Side-chain recognition between a minibinder and HapK

The binder covers a largely helical surface of HapK, a REDY-like protein from Pseudomonadota, along with neighbouring strand and loop residues.

Target sequence: MRQKIIVLFNLKKNVTVEDYEKWARTVDMPTVRSLKSVNNFDILRCTGMLMSEDAPPYQYIEIIDVNDMEQFGADVSSPKIQEVAKQFGDIAEAPLFILTEILEN

The 89-residue minibinder meets this surface mainly through its first helix and third strand.

Starting sequence: SGGYQVFVLLMLKFRAKQMKMNLDEQIRYLEELIEAVKNAKVISEDEDGNPVLLMEFEGFEFEFTEDDAEEILELLERILERLKKKRAQ

Predicted starting complex, target first:
């Protein structure tokens, strides 16, 4: 069963877009994409609301495509992932983590 | 915070196993995890003198401060109480 973990967040006030996106491209993406349990990892920059001029409720969305959740649980327990997760904790303001399954026909 | 991110990782591990466990097993898992956090050993201090703890759980080691541990426990206890309430229904 394919599963996707959706992460929704805004940057903490002390974190610039430039600094976050540099860290994301050089640390977060390579690290998460290297996990055997991860098929793909996308970070989406939210650019607007379709139906209003209001800012999007979240600046960023992550999509983690996981092929084996049990292996993923083991993979994220590594010291490297713990380090990257702590760095993310300094960057993201109260991120939401949503577990999903793909609807299949 | 550092405690919240450790909680996220621990919850990812729990959720990965949750669908293979019945409600009583889920409750026992969280109780064992909470006990492991409480029994984490001091291994050093941070620059502010706050104890740094090491917890072993399911063959993995997790490092967090004593302040982090308080946050982790608070969050885990909330999840546990929701499961116990579900069992009582």
């Amino acid at each position: 069963m394919r599963q996707k973990i959706i992460v929704l967040f805004n940057l903490k006030k002390n974190v610039t877009v430039e600094d976050y996106e540099k860290w994301a491209r050089t640390v977060d993406m390579p690290t998460v994409r290297s996990l055997k349990s991860v098929n793909n990892f996308d970070i989406l920059r939210c650019t607007g609301m379709l139906m209003s001029e209001d800012a999007p409720p979240y600046q960023y969305i992550e999509i983690i495509d996981v092929n084996d959740m049990e292996q993923f649980g083991a993979d994220v327990s590594s010291p490297k992932i713990q380090e990257v997760a702590k760095q993310f904790g300094d960057i993201a303001e109260a991120p939401l983590f949503i577990l999903t399954e793909i609807l299949e026909n | 915070s550092g405690g919240y991110q450790v909680f996220v990782l621990l919850m990812l591990k729990f959720r990965a196993k949750q669908m293979k466990m019945n409600l009583d097993e889920q409750i026992r898992y969280l109780e064992e995890l909470i006990e492991a956090v409480k029994n984490a050993k001091v291994i050093s201090e941070d620059e502010d003198g706050n104890p740094v703890l090491l917890m072993e759980f399911e063959g993995f080691e997790f490092e967090f401060t004593e302040d982090d541990a308080e946050e982790i426990l608070e969050l885990l206890e909330r999840i546990l109480e929701r499961l116990k309430k579900k069992r009582a229904q």

All structures and outcomes here are computed predictions, plausible but untested by measurement. Each candidate is built on and compared with the template, the best design so far.

(1) L12→I alters a first-helix leucine that rests against target F72 and V76. Think of it as an upgrade to predicted binding, and it enters the template. Isoleucine meets the same residues, so its branching may simply fit this hydrophobic patch better.

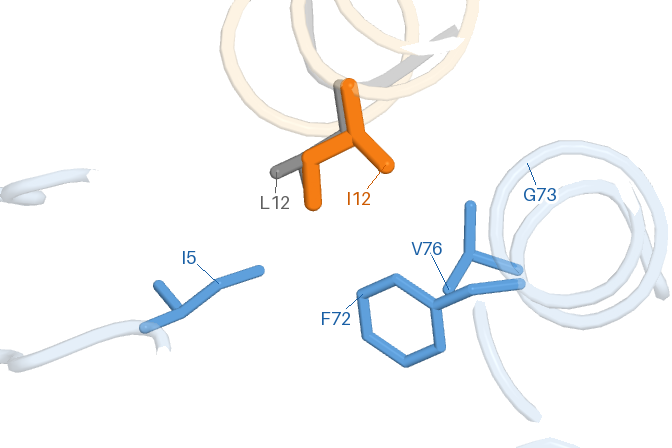
L12→I beside target F72 and V76, with the old side chain gray, the new one orange and target residues blue. In every panel, a dashed line is a polar contact in that particular model; the text follows the consensus of the predictions, so the two can differ.

(2) S1→Q alters the binder's first residue, which grazes target K12 and G89, while F60→I replaces a third-strand ring lying on target A74 and S77. The predicted outcome is a steep decline in binding. Q1 remains peripheral, and I60 retains only S77. Binder F62 also leaves S77, and binder E63 loses a backbone hydrogen bond to target Q82. A disturbed strand is plausible, though neither change is isolated.

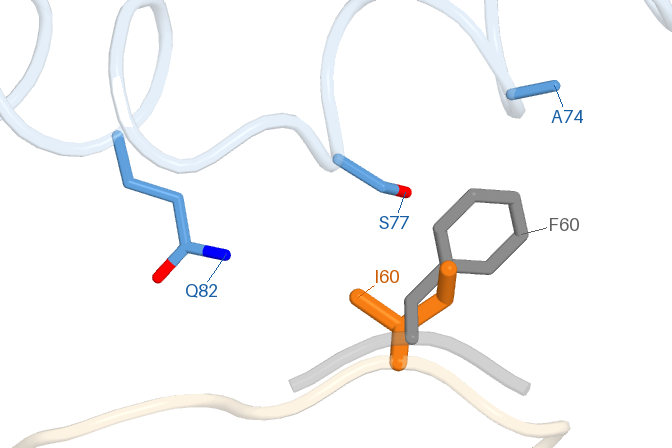
F60→I beside target A74, S77 and Q82.

(3) L9→I and A16→G alter the first helix, where leucine touches target V76, Q82 and A85, and alanine touches target M69. The pair is a winner for modelled binding, and both changes are kept. I9 holds the same partners, while G16 only brushes target M69 and E70. Binder K17 gains a salt bridge to E70, although binder K13 and E63 lose hydrogen bonds. Glycine may let the helix approach E70, but the credit cannot be divided.

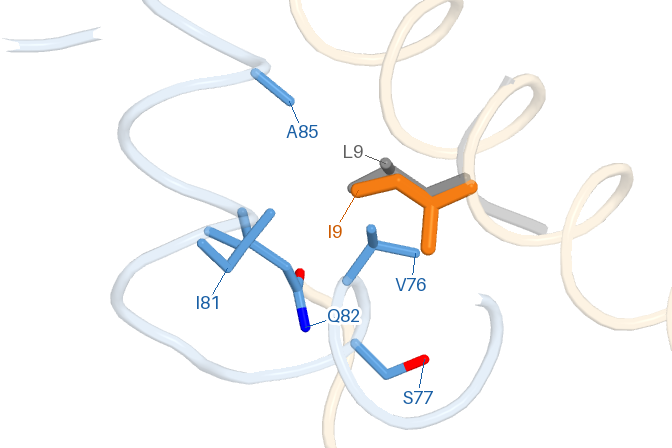
L9→I among target V76, Q82 and A85.

(4) K13→Y replaces a helix lysine lying against target G73, and E63→R a strand glutamate that skims target Q82. Next to the template, this candidate is predicted to bind worse. Y13 adds target A74, R63 remains marginal, and binder Y4 engages target P95. Binder F62 loses target S77, which may outweigh those gains.

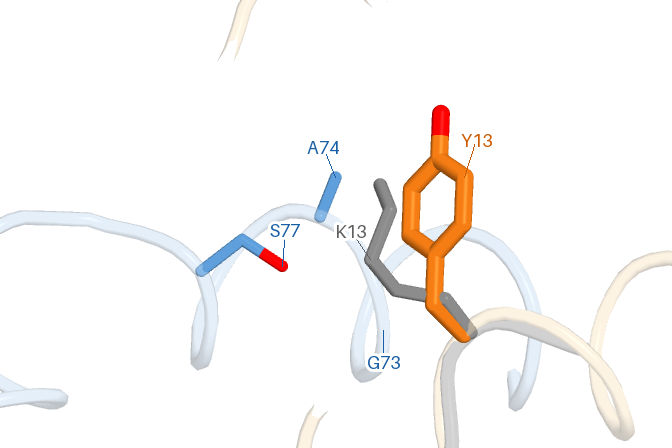
K13→Y near target G73, A74 and S77.

(5) G2→A adds a methyl group early in the first helix, where glycine has no lasting target contact. Think of it as neutral for predicted binding, leaving the template as it is. Alanine scarcely reaches target K86, probably too lightly to matter.

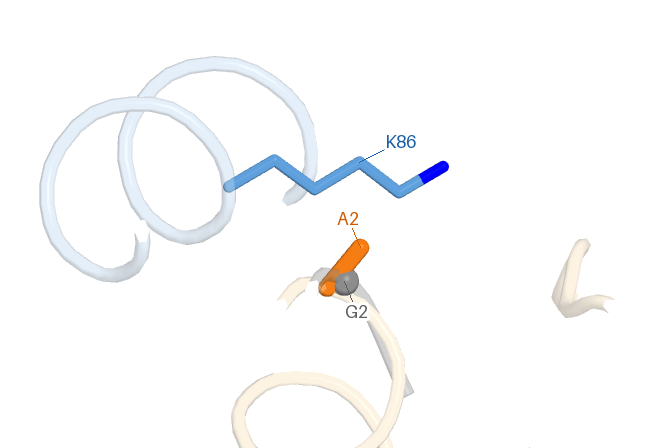
G2→A near target K86.

(6) Q5→E charges a first-helix residue touching target A85, K86 and G89, while I9→V shortens the side chain against target V76, Q82 and A85. The computed outcome is a decline in binding. E5 keeps its neighbours, but V9 reaches only V76. Lost hydrophobic coverage or a partly buried charge could be responsible, despite contacts gained by binder Y4 and E63.

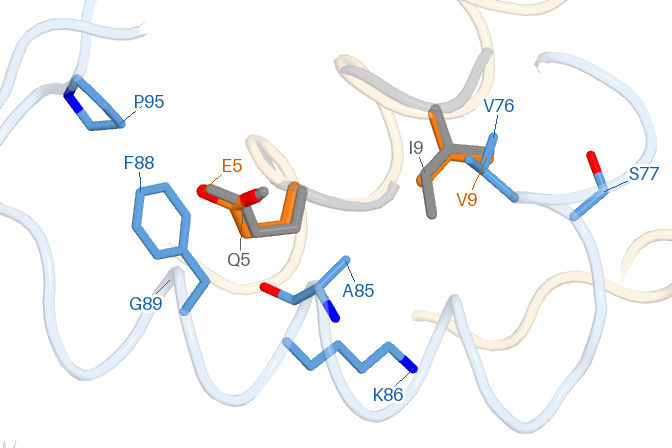
Q5→E and I9→V with target V76, A85, K86 and G89.

(7) F62→N puts a small amide in place of the strand phenylalanine seated on target S77 and Q82. This is a heavy loser for predicted binding. N62 hardly meets Q82 and leaves S77, and new hydrogen bonds from binder Y4 and K13 do not compensate. The ring probably supplies broad, close contact, which even polar target residues can offer through their carbon atoms.

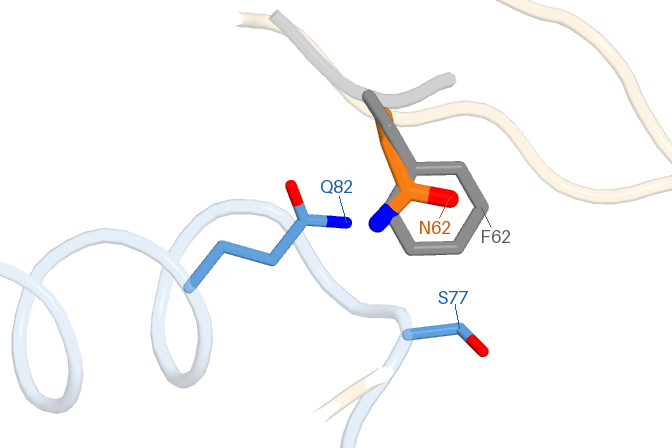
F62→N beside target S77 and Q82.

(8) K13→G removes the side chain lying on target G73, and E63→D shortens the acid that skims target Q82. This candidate is expected to bind about as well as the template and is not adopted. D63 gains a salt bridge and a backbone hydrogen bond to target K86. However, G13 only grazes G73 and binder K17 loses its salt bridge to target E70, so the effects may cancel.

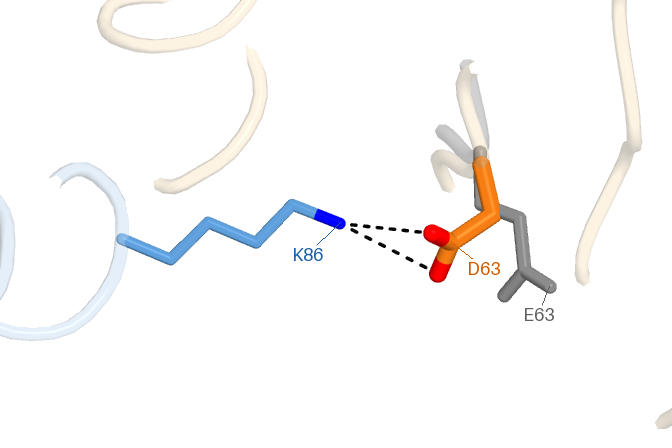
E63→D beside target K86.

(9) I12→Q makes the helix residue against target F72 and V76 polar, and R15→M replaces a helix arginine resting on target L99. Think of the pair as a large downgrade to modelled binding. M15 retains L99, but Q12 loses V76, and binder K17's salt bridge disappears. An amide on a hydrophobic patch is the likelier cause, though it is not tested alone.

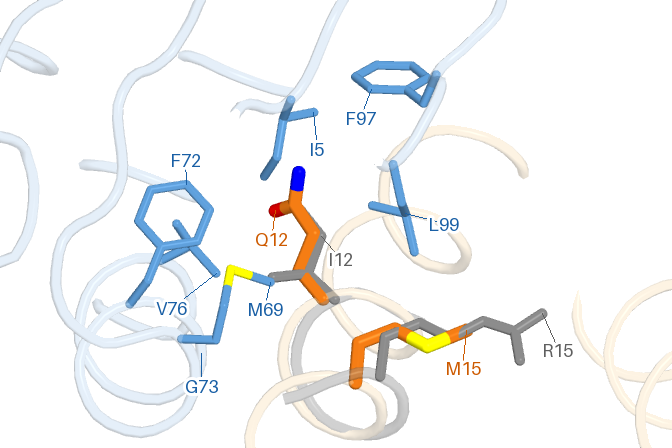
I12→Q and R15→M with target F72, V76 and L99.

(10) F60→Y adds a hydroxyl to the ring on target A74 and S77. The outcome for predicted binding is essentially no change, and the template keeps phenylalanine. Y60 holds only S77, to which binder K13 gains a hydrogen bond. The A74 contact appears dispensable.

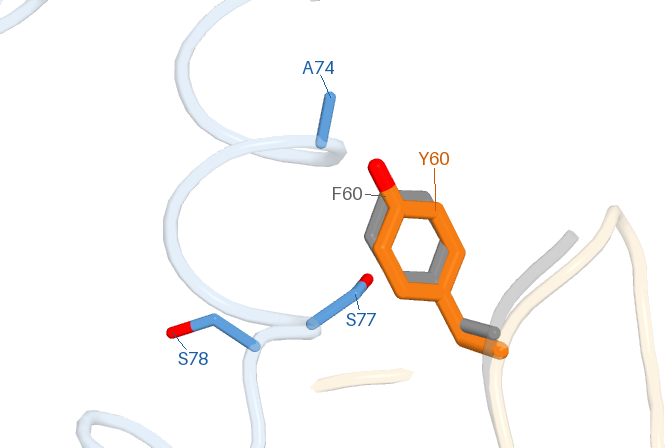
F60→Y beside target A74, S77 and S78.

(11) V6→I enlarges a first-helix residue with no stable target partner, and K13→M removes the charge beside target G73. The pair counts as neutral for computed binding and is set aside. I6 reaches target Q82 and K86, M13 keeps G73, and binder E63 gains a backbone hydrogen bond to K86. Losing binder K17's salt bridge may offset these gains.

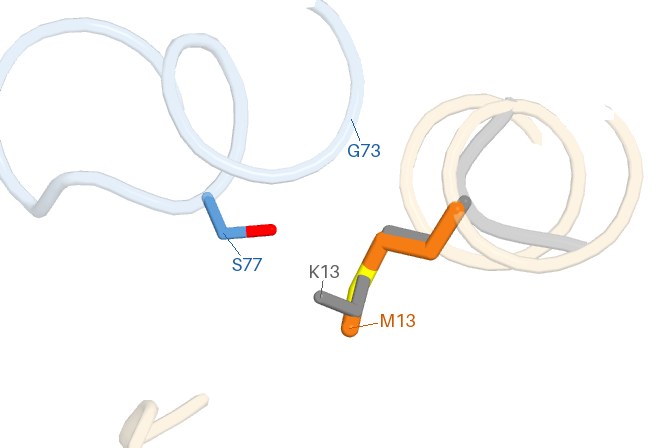
K13→M near target G73 and S77.

(12) M19→E replaces a loop methionine touching target M1, and F62→E replaces the ring on target S77 and Q82. Compared with the template, this candidate is predicted to bind far worse. E19 still touches M1 but lies near the like charge of target E101. E62 trades the ring's contacts for a hydrogen bond to Q82, and binder I9, K17 and F60 lose contacts too. Both repulsion and ring loss may contribute.

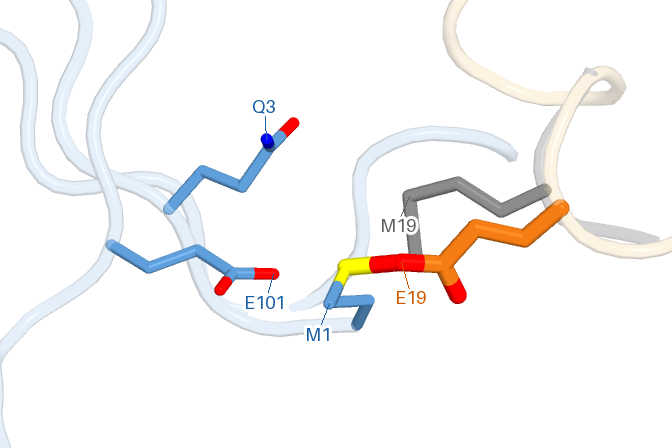
M19→E with target M1, Q3 and E101.

(13) F60→N exchanges the ring on target A74 and S77 for an amide. Think of it as neutral for expected binding, so the template stands. N60 keeps only S77. Binder K13 gains a hydrogen bond to that serine as binder F62 loses contact with it. Position 60 apparently does not require an aromatic ring.

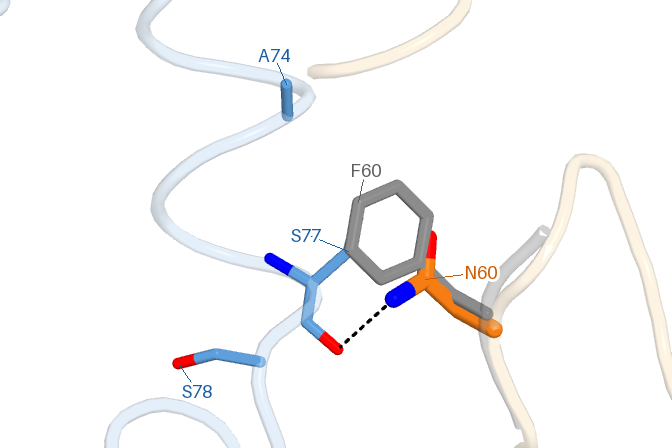
F60→N beside target A74, S77 and S78.

(14) F60→L puts an aliphatic side chain at the same site over target A74 and S77. The modelled outcome is a decline in binding. Leucine retains only S77, just as the tolerated tyrosine and asparagine do, so the contacts do not explain the difference.

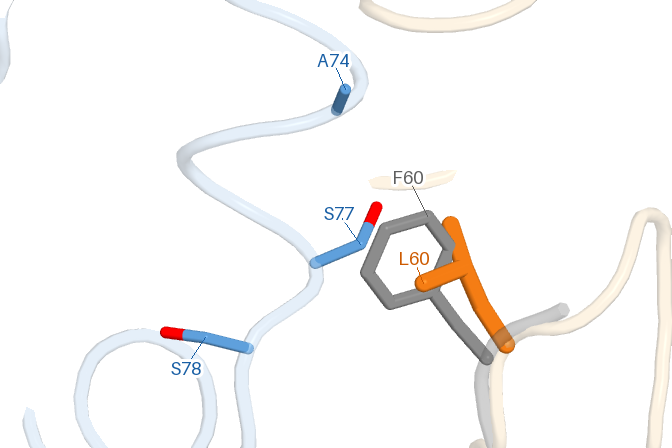
F60→L beside target A74, S77 and S78.

(15) Q5→M replaces the glutamine against target A85, K86 and G89, and K13→A trims the lysine on target G73. The pair is a winner for predicted binding, and both changes join the template. M5 keeps A85 and G89, gives up K86 and reaches target F88 and F97, while A13 still meets G73. A flexible, nonpolar chain settling against aromatic rings is a likely reason, though helix-favoring alanine may contribute.

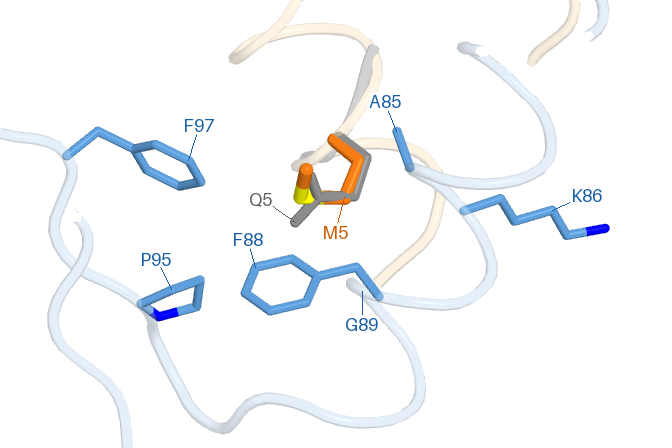
Q5→M among target A85, F88, G89 and F97.

(16) E61→N alters a strand residue whose backbone hydrogen-bonds to target Q82, and F62→D replaces the ring on target S77 and Q82. Next to the template, this candidate is computed to bind worse. N61 preserves the backbone bond, but D62 finds no lasting partner and the binder shifts. Binder M5 and V6 gain contacts while I9, I12 and K17 lose some, suggesting that the ring helps position the helix too.

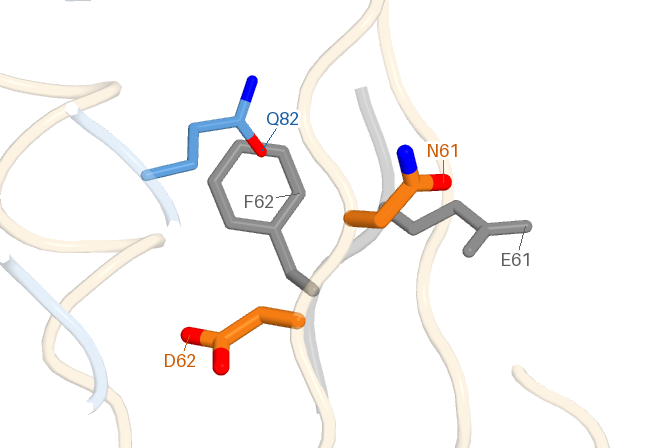
E61→N and F62→D near target Q82, with the old binder laid onto the new pose.

(17) E32→D in the second helix and D46→N in the first strand alter residues without sustained target contact. Think of them as neutral for predicted binding, and neither is kept. The replacements also do not engage the target, which probably explains the result.

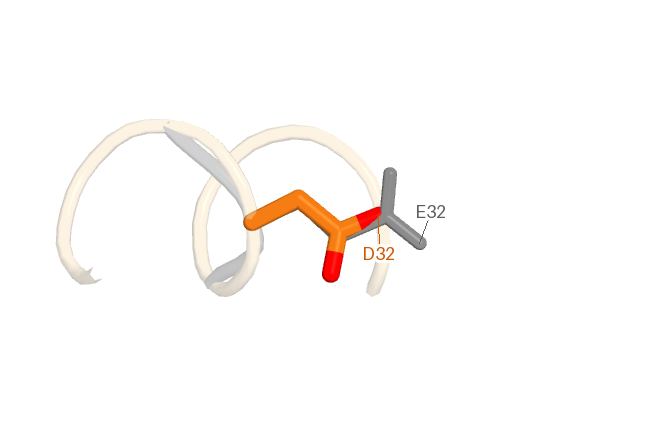
E32→D, with no target residue close enough to draw.

The best design is candidate 15, which carries Q5→M, L9→I, L12→I, K13→A and A16→G and is predicted to bind far better than the starting design.

Final sequence: SGGYMVFVILMIAFRGKQMKMNLDEQIRYLEELIEAVKNAKVISEDEDGNPVLLMEFEGFEFEFTEDDAEEILELLERILERLKKKRAQ

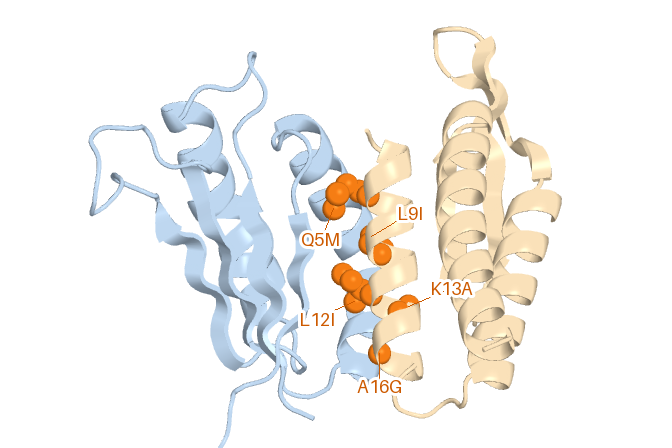
The final complex, with the target pale blue, the binder pale orange and side chains that differ from the start as orange spheres.

Against HapK, the predictions favor a nonpolar face on the binder's first helix. It places methionine at 5 against target F88 and F97, valine at 8 against F97, isoleucine at 9 across V76, S77, Q82 and A85, and isoleucine at 12 against F72 and V76. Small residues suffice at binder positions 13 and 16. Farther along, binder R15 lies on target L99, and binder K17 and K20 pair their positive charges with target E70.

On the third strand, the predictions favor phenylalanine at 62 over target S77 and Q82, beside a backbone hydrogen bond from binder position 61 to Q82. Binder position 60 accepts phenylalanine, tyrosine or asparagine.

The clearest choices to avoid are asparagine at 62 and leucine at 60. Paired changes also argue, less directly, against acids at 62, isoleucine at 60, glutamine at 12, valine at 9, and glutamate at 5 or at 19, near target E101.